Mutating a minibinder against an S-protein homolog from Turnera subulata

The target is an S-protein homolog from Turnera subulata, possibly a single domain of it.

Target sequence: MNFFINHRSLLSLLALSLLLFTTTCSAKLLRVTMFNGRLRTAAMTVHCKSKINDLGPRKLKPAEEFQFEAEASTLYSCEFWLNEEESHLFDIYKPSRDKCATLGCNDNYFFWVLKQDGPCFMKWVNRDYQQICYPWN

The site is a surface of strands and neighbouring loops. Its strands carry the aromatic F35, Y109, F111, W124 and Y129, the nonpolar V113 and M122, and the charged R31, E65 and D128. Its loops include L39, R40, P62 and R127.

The binder has 94 residues and meets the site mainly through its fourth helix.

Starting binder: MKKEYFEKLLKLMEKGLKESKKTADPKSLEKAKEYVEEMKKAFEELLKIKDPDDFEKAKDALRTMINEMSKMGIFSPETVFKALFIFFFILNEN

Every structure and binding outcome here is computed, not measured. Each design mutates the running best, initially the starting binder, and is compared with it.

Design 1. How would predicted binding shift with Y5K+F89Y? Y5, in helix 1, touches target L39 and hydrogen-bonds to its backbone; F89, in helix 4, lies against target L39 and R40.

Result: It would likely weaken. No reliable complex emerges. Both mutations add polarity beside a leucine, and either could be responsible.

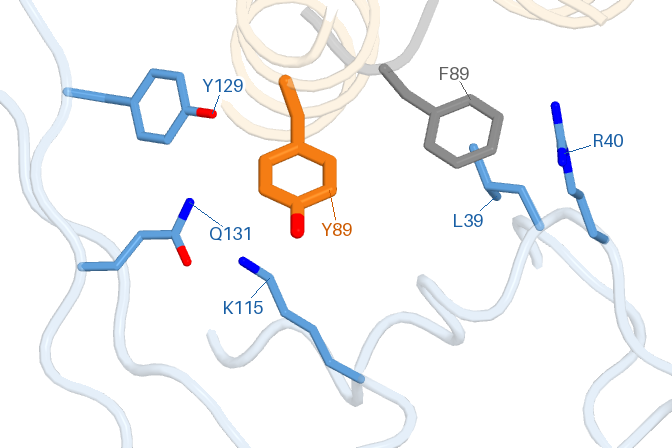
F89Y overlaid on the earlier pose near target L39 and R40, with the old side chain gray, the new one orange and target residues blue. Dashes in these pictures mark polar contacts in a single prediction; the description keeps to bonds found in a majority of the models.

Design 2. Does N67W+F81E leave predicted binding better or worse? N67, in helix 3, touches target W124; F81, in helix 4, nestles among target Y109, F111, M122, K123 and W124.

Result: Worse. The binder has no dependable placement. Burying a carboxylate among rings is probably costly, though the bulky tryptophan may contribute.

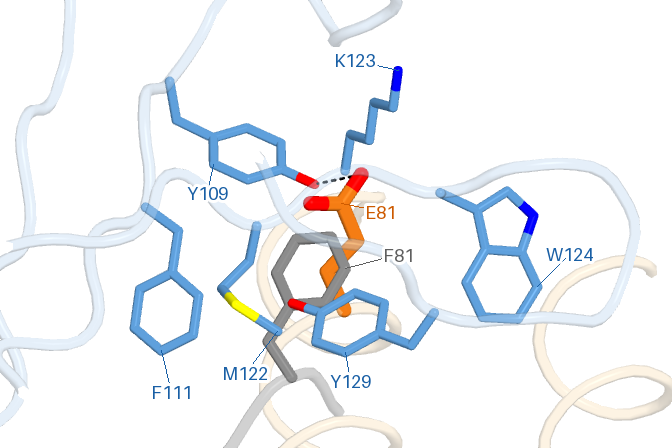
F81E near target Y109, F111, M122 and W124.

Design 3. Is the target predicted to be bound less tightly after F81D+K82E? F81 fills that aromatic patch, while K82 rests on target F35 and F111 and forms a salt bridge with E65.

Result: Yes, less tightly. The model cannot settle on a pose. Aspartate suits the patch poorly and glutamate could repel target E65, but their effects are not separated.

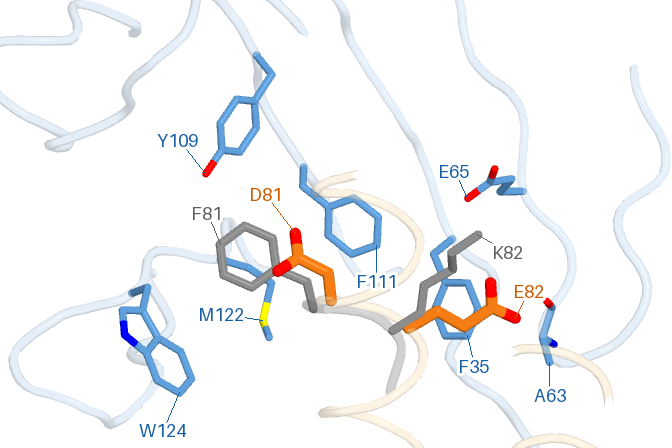
F81D+K82E overlaid on the earlier pose near target F35, E65, F111 and W124.

Design 4. How would predicted binding respond to F81W+F85I? One turn beyond F81 and its patch, F85 contacts target F35, G37, L39, V113 and K115.

Result: It would likely weaken. No convincing complex forms. Both replacements are hydrophobic, so shape is the likelier problem, perhaps an oversized ring at 81.

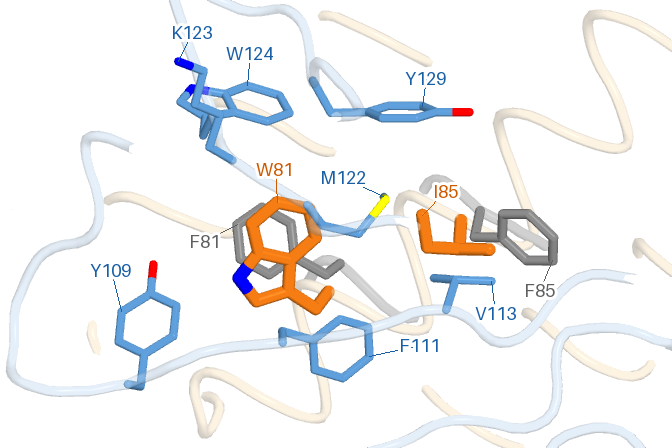
F81W+F85I overlaid on the earlier pose near target F111, V113, M122 and W124.

Design 5. Does E78K+F88I make predicted binding better or worse? In helix 4, E78 pairs with target R31 and touches T33 and F111; F88 leans on target Y129.

Result: Neither; it looks about equal. The binder shifts, bringing K78 against target Y109, while I88 only grazes L39. New hydrogen bonds from binder N67 to target Y129 and binder S70 to the target's R127 backbone may offset the lost salt bridge. The starting binder stays.

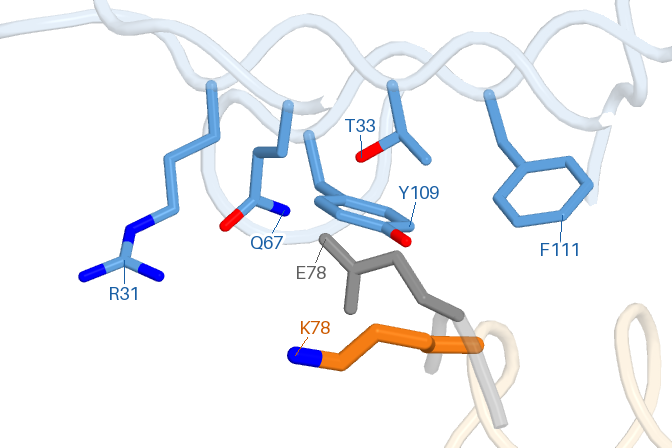
E78K near target R31, T33, Y109 and F111.

Design 6. Does the model expect a looser hold after F89I? The phenylalanine sits against target L39 and R40.

Result: No, a tighter one. The binder repositions: I89 and Y5 both meet target P62 and A63, and N67 hydrogen-bonds to target Y129. The smaller side chain probably allows a better seating of the whole helix. This becomes the running best.

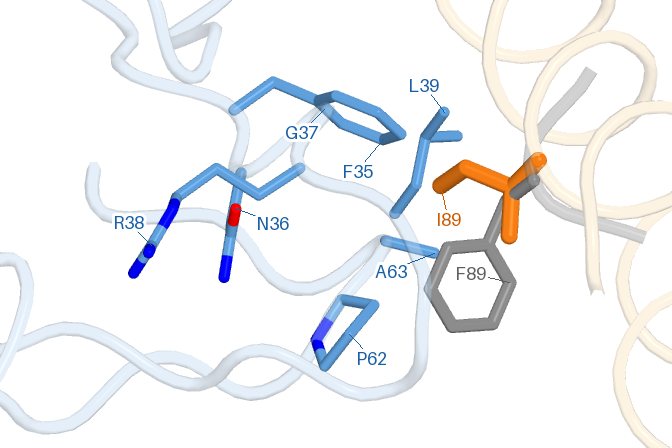
F89I near target L39, P62 and A63, with the old binder overlaid on the new pose.

Design 7. How would predicted binding shift with I86Y? I86, in helix 4, touches target F35.

Result: It would likely weaken. The pose becomes uncertain, suggesting too little room for a large ring beside target F35.

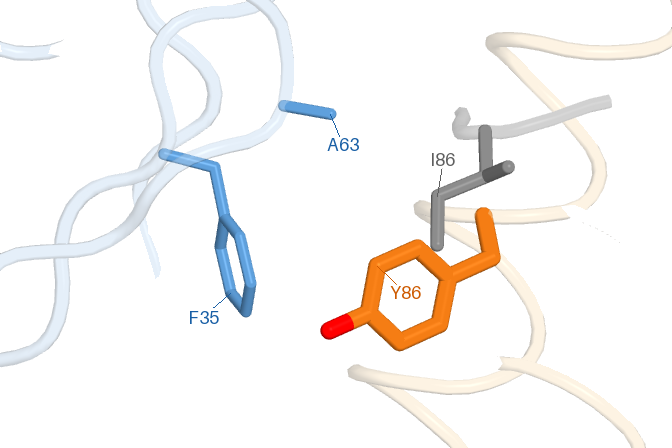
I86Y near target F35 and A63.

Design 8. Is predicted binding better or worse with F85W? F85 now contacts target F35, V113, K115 and M122.

Result: Neither; it looks about equal. Tryptophan reaches the same residues, so the extra bulk seems to fit without adding anything. It is not kept.

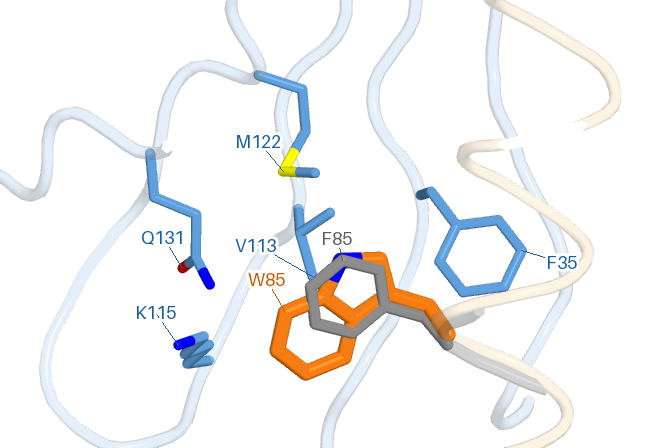
F85W near target F35, V113, K115 and M122.

Design 9. Is the target predicted to be bound less tightly after E78K alone? E78 pairs with target R31 and now touches Y109.

Result: Yes, much less tightly. No trustworthy pose remains. The mutation likely turns attraction to target R31 into repulsion. Design 5 tolerates it, but with different residues at 88 and 89 and a shift in pose that may compensate.

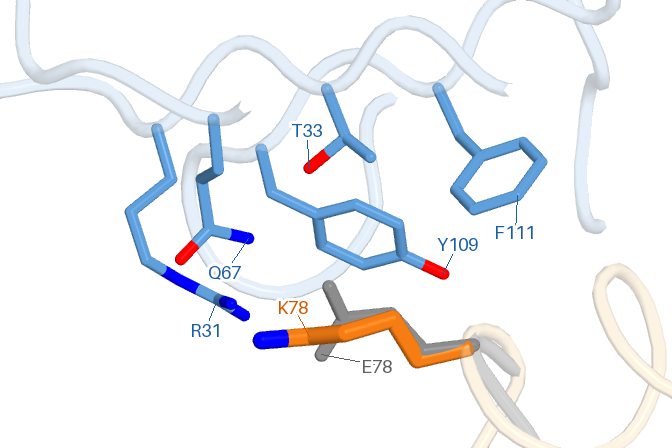
E78K overlaid on the earlier pose near target R31, Y109 and F111.

Design 10. How would predicted binding change with K71E? K71, in helix 3, hydrogen-bonds through its backbone to target R127.

Result: It would likely weaken. The model finds no secure placement. A backbone bond should survive substitution, so that contact does not explain this; repulsion from target D128 is one possibility.

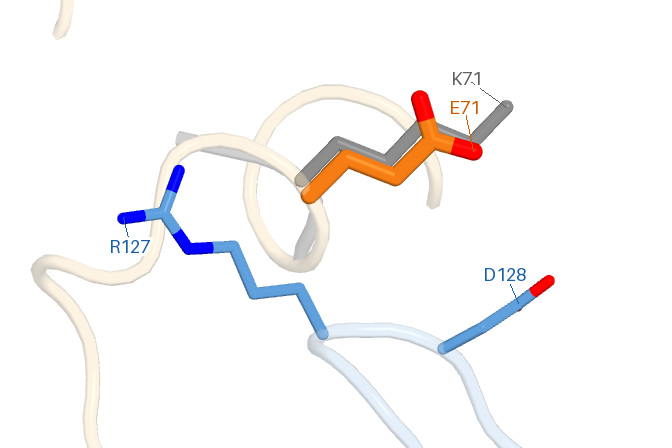
K71E overlaid on the earlier pose near target R127 and D128.

Design 11. Does N67R leave predicted binding better or worse? N67 hydrogen-bonds to target Y129.

Result: Better. Arginine forms a salt bridge with target D128, lies along Y129 and hydrogen-bonds to its backbone. Its reach and positive charge plausibly suit this acidic, aromatic edge. N67R joins F89I in the running best.

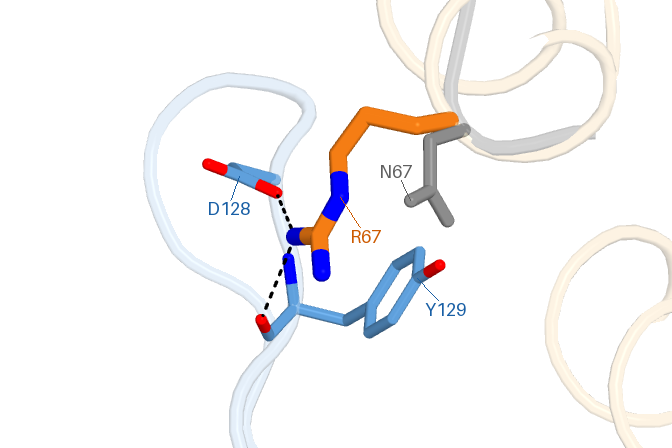
N67R near target D128 and Y129.

Design 12. Does the model expect a looser hold after L84Y? L84, in helix 4, rests against target Y129.

Result: Yes, far looser. No credible complex appears. A long, rigid tyrosine probably crowds a space that leucine fits.

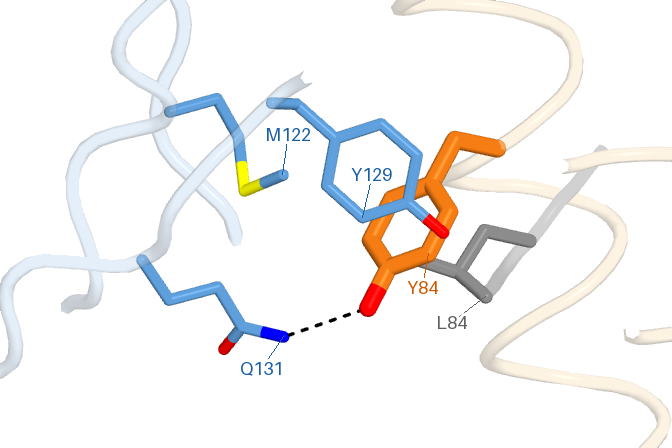
L84Y near target M122, Y129 and Q131.

Design 13. How would predicted binding shift with Y5F+I86V? Y5 lies on target P62 and A63, while I86 now only brushes target F35 and A63.

Result: It would probably not shift. Both replacements keep those contacts, suggesting that neither the hydroxyl at 5 nor the extra carbon at 86 matters much. Neither mutation is kept.

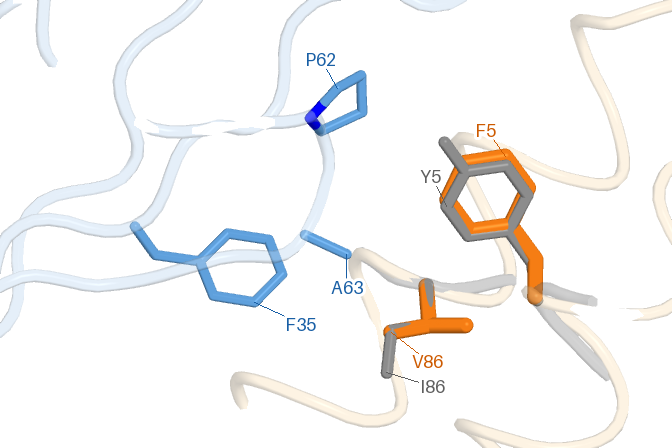
Y5F+I86V near target F35, P62 and A63.

Design 14. Is predicted binding better or worse with P77E+F81M? P77, early in helix 4, touches target Y109 and W124; F81 contacts target F111, M122, W124 and Y129.

Result: Far worse. The binder cannot be placed reliably. Both mutations remove rings that face target aromatics, and one adds a charge, so either may account for the loss.

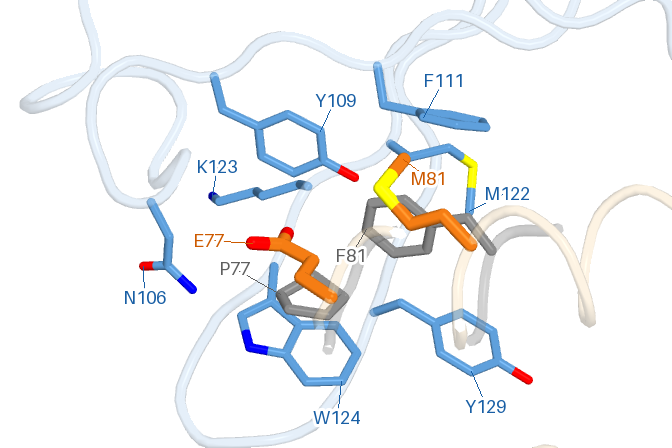
P77E+F81M overlaid on the earlier pose near target Y109, F111 and W124.

Design 15. Is the target predicted to be bound less tightly after R67N+N92K? R67 engages target D128 and Y129; N92, late in helix 4, touches and hydrogen-bonds to target R40.

Result: Yes, much less tightly. N67 makes no lasting contact, and K92 turns to target L39. Undoing the gain of design 11 probably explains part of this, and lysine may also be unwelcome near target R40.

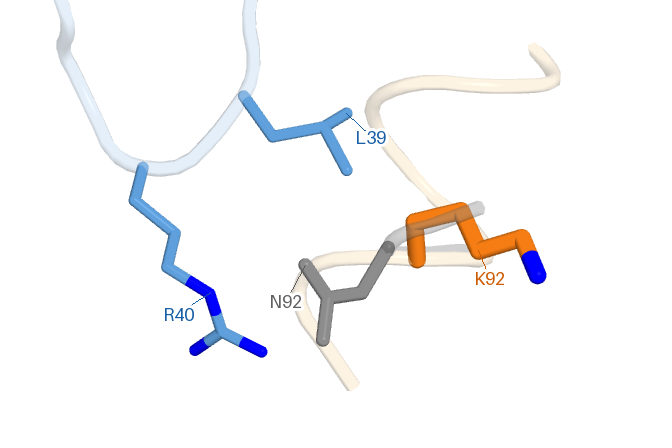
N92K near target L39 and R40.

Design 16. How would predicted binding respond to F81V? The ring contacts target F111, M122, W124 and Y129.

Result: It would likely weaken. Valine keeps the other contacts but misses target W124, and the binder shifts, breaking the salt bridge from its E78 to target R31. This lone mutation suggests that the patch needs phenylalanine's size and shape as well as its hydrophobicity.

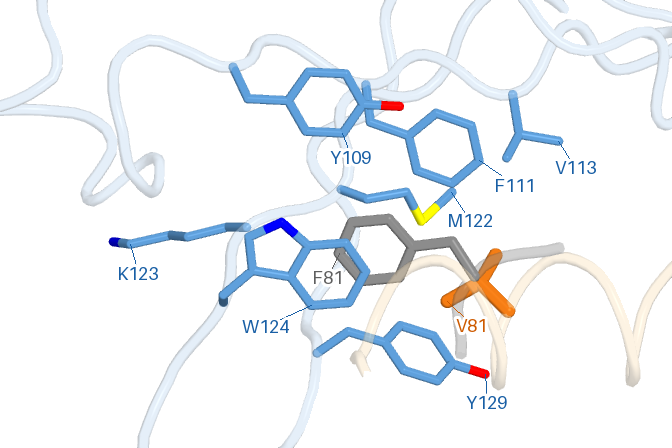
F81V near target F111, M122, W124 and Y129.

Design 17. Does S70N+F81D leave predicted binding better or worse? S70, in helix 3, touches target W124 and Y129 and hydrogen-bonds to the R127 backbone; F81 occupies the aromatic patch.

Result: Far worse. No well-defined pose results. A charge at 81 is the likely cause, as in designs 2 and 3, although S70N is not tested alone.

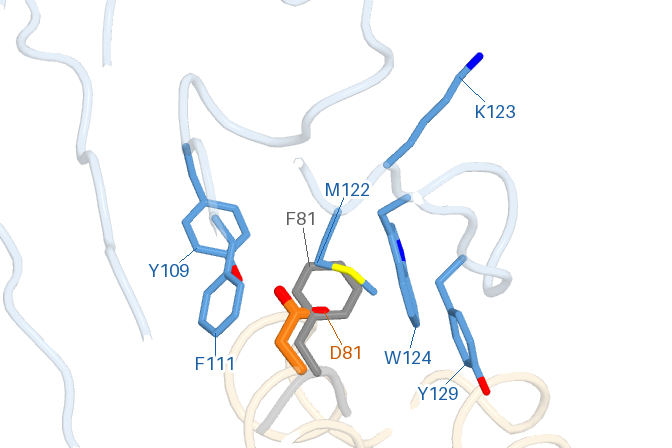
F81D overlaid on the earlier pose near target F111, M122, W124 and Y129.

Design 18. Does the model expect a looser hold after S70P+F85I? S70 contacts target W124, Y129 and the R127 backbone; F85 contacts target F35, V113, K115 and M122.

Result: No, a tighter one. P70 sits against target W124 and Y129, and I85 against F35 and V113, though binder R67 loses its salt bridge. Proline's nonpolar ring may suit those aromatics, but neither mutation can be credited alone. F85I is tolerated here, which points tentatively to F81W in design 4. Both mutations enter the running best.

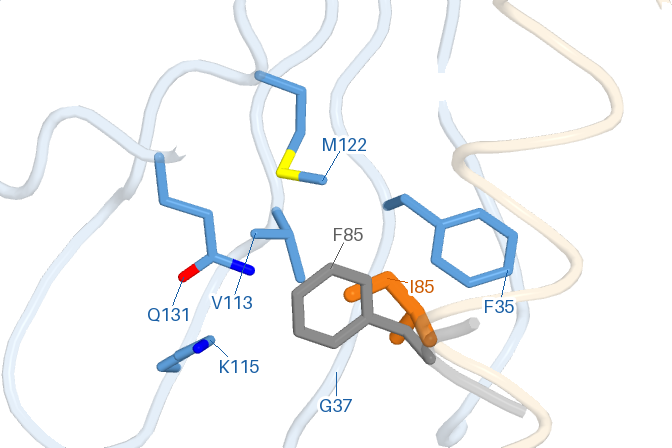
F85I near target F35, V113, K115 and M122.

Design 19. How would predicted binding shift with K82R+F88E? K82 lies on target F35 and F111 and pairs with E65; F88 now touches target L39.

Result: It would probably strengthen. R82 keeps the same partners, E88 scarcely reaches target L39, and binder E78 no longer sits close to the like-charged target E65. Arginine's flat, charged end may suit an acid flanked by rings, but the gain could come from either mutation. Both are kept.

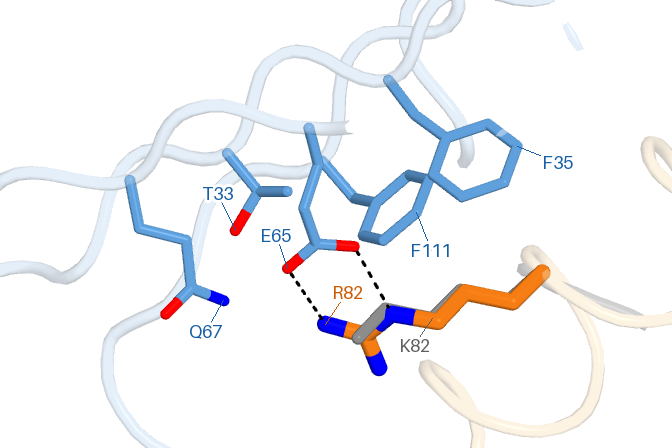
K82R near target F35, E65 and F111.

The best design overall is design 19, carrying N67R+S70P+K82R+F85I+F88E+F89I. It is predicted to bind far better than the starting binder, with a confidently modelled interface.

Final binder: MKKEYFEKLLKLMEKGLKESKKTADPKSLEKAKEYVEEMKKAFEELLKIKDPDDFEKAKDALRTMIREMPKMGIFSPETVFRALIIFEIILNEN

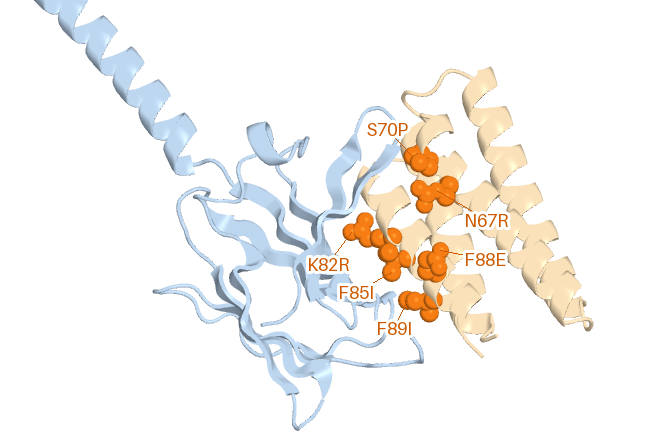
The final complex, with the target pale blue, the binder pale orange and side chains that differ from the start as orange spheres.

The predictions favor a hydrophobic helix face centred on F81, which meets target F111, M122 and W124; every design replacing it fares worse. Around it they favor compact nonpolar side chains: P70 and P77 against target W124, L84 against Y129, I85 and I86 against F35, and I89 against P62 and A63. Position 85 also accepts large rings, and position 5 takes tyrosine or phenylalanine.

Beside this core, the predictions favor an acid at 78 for target R31 and a base at 82 for target E65. Arginine at 67 helps when introduced, although its contacts do not persist in the final complex, and position 88 needs no ring. The changes to avoid are acidic or smaller residues at 81, tyrosine at 84 or 86, and charge reversal at 71 or, in this pose, at 78.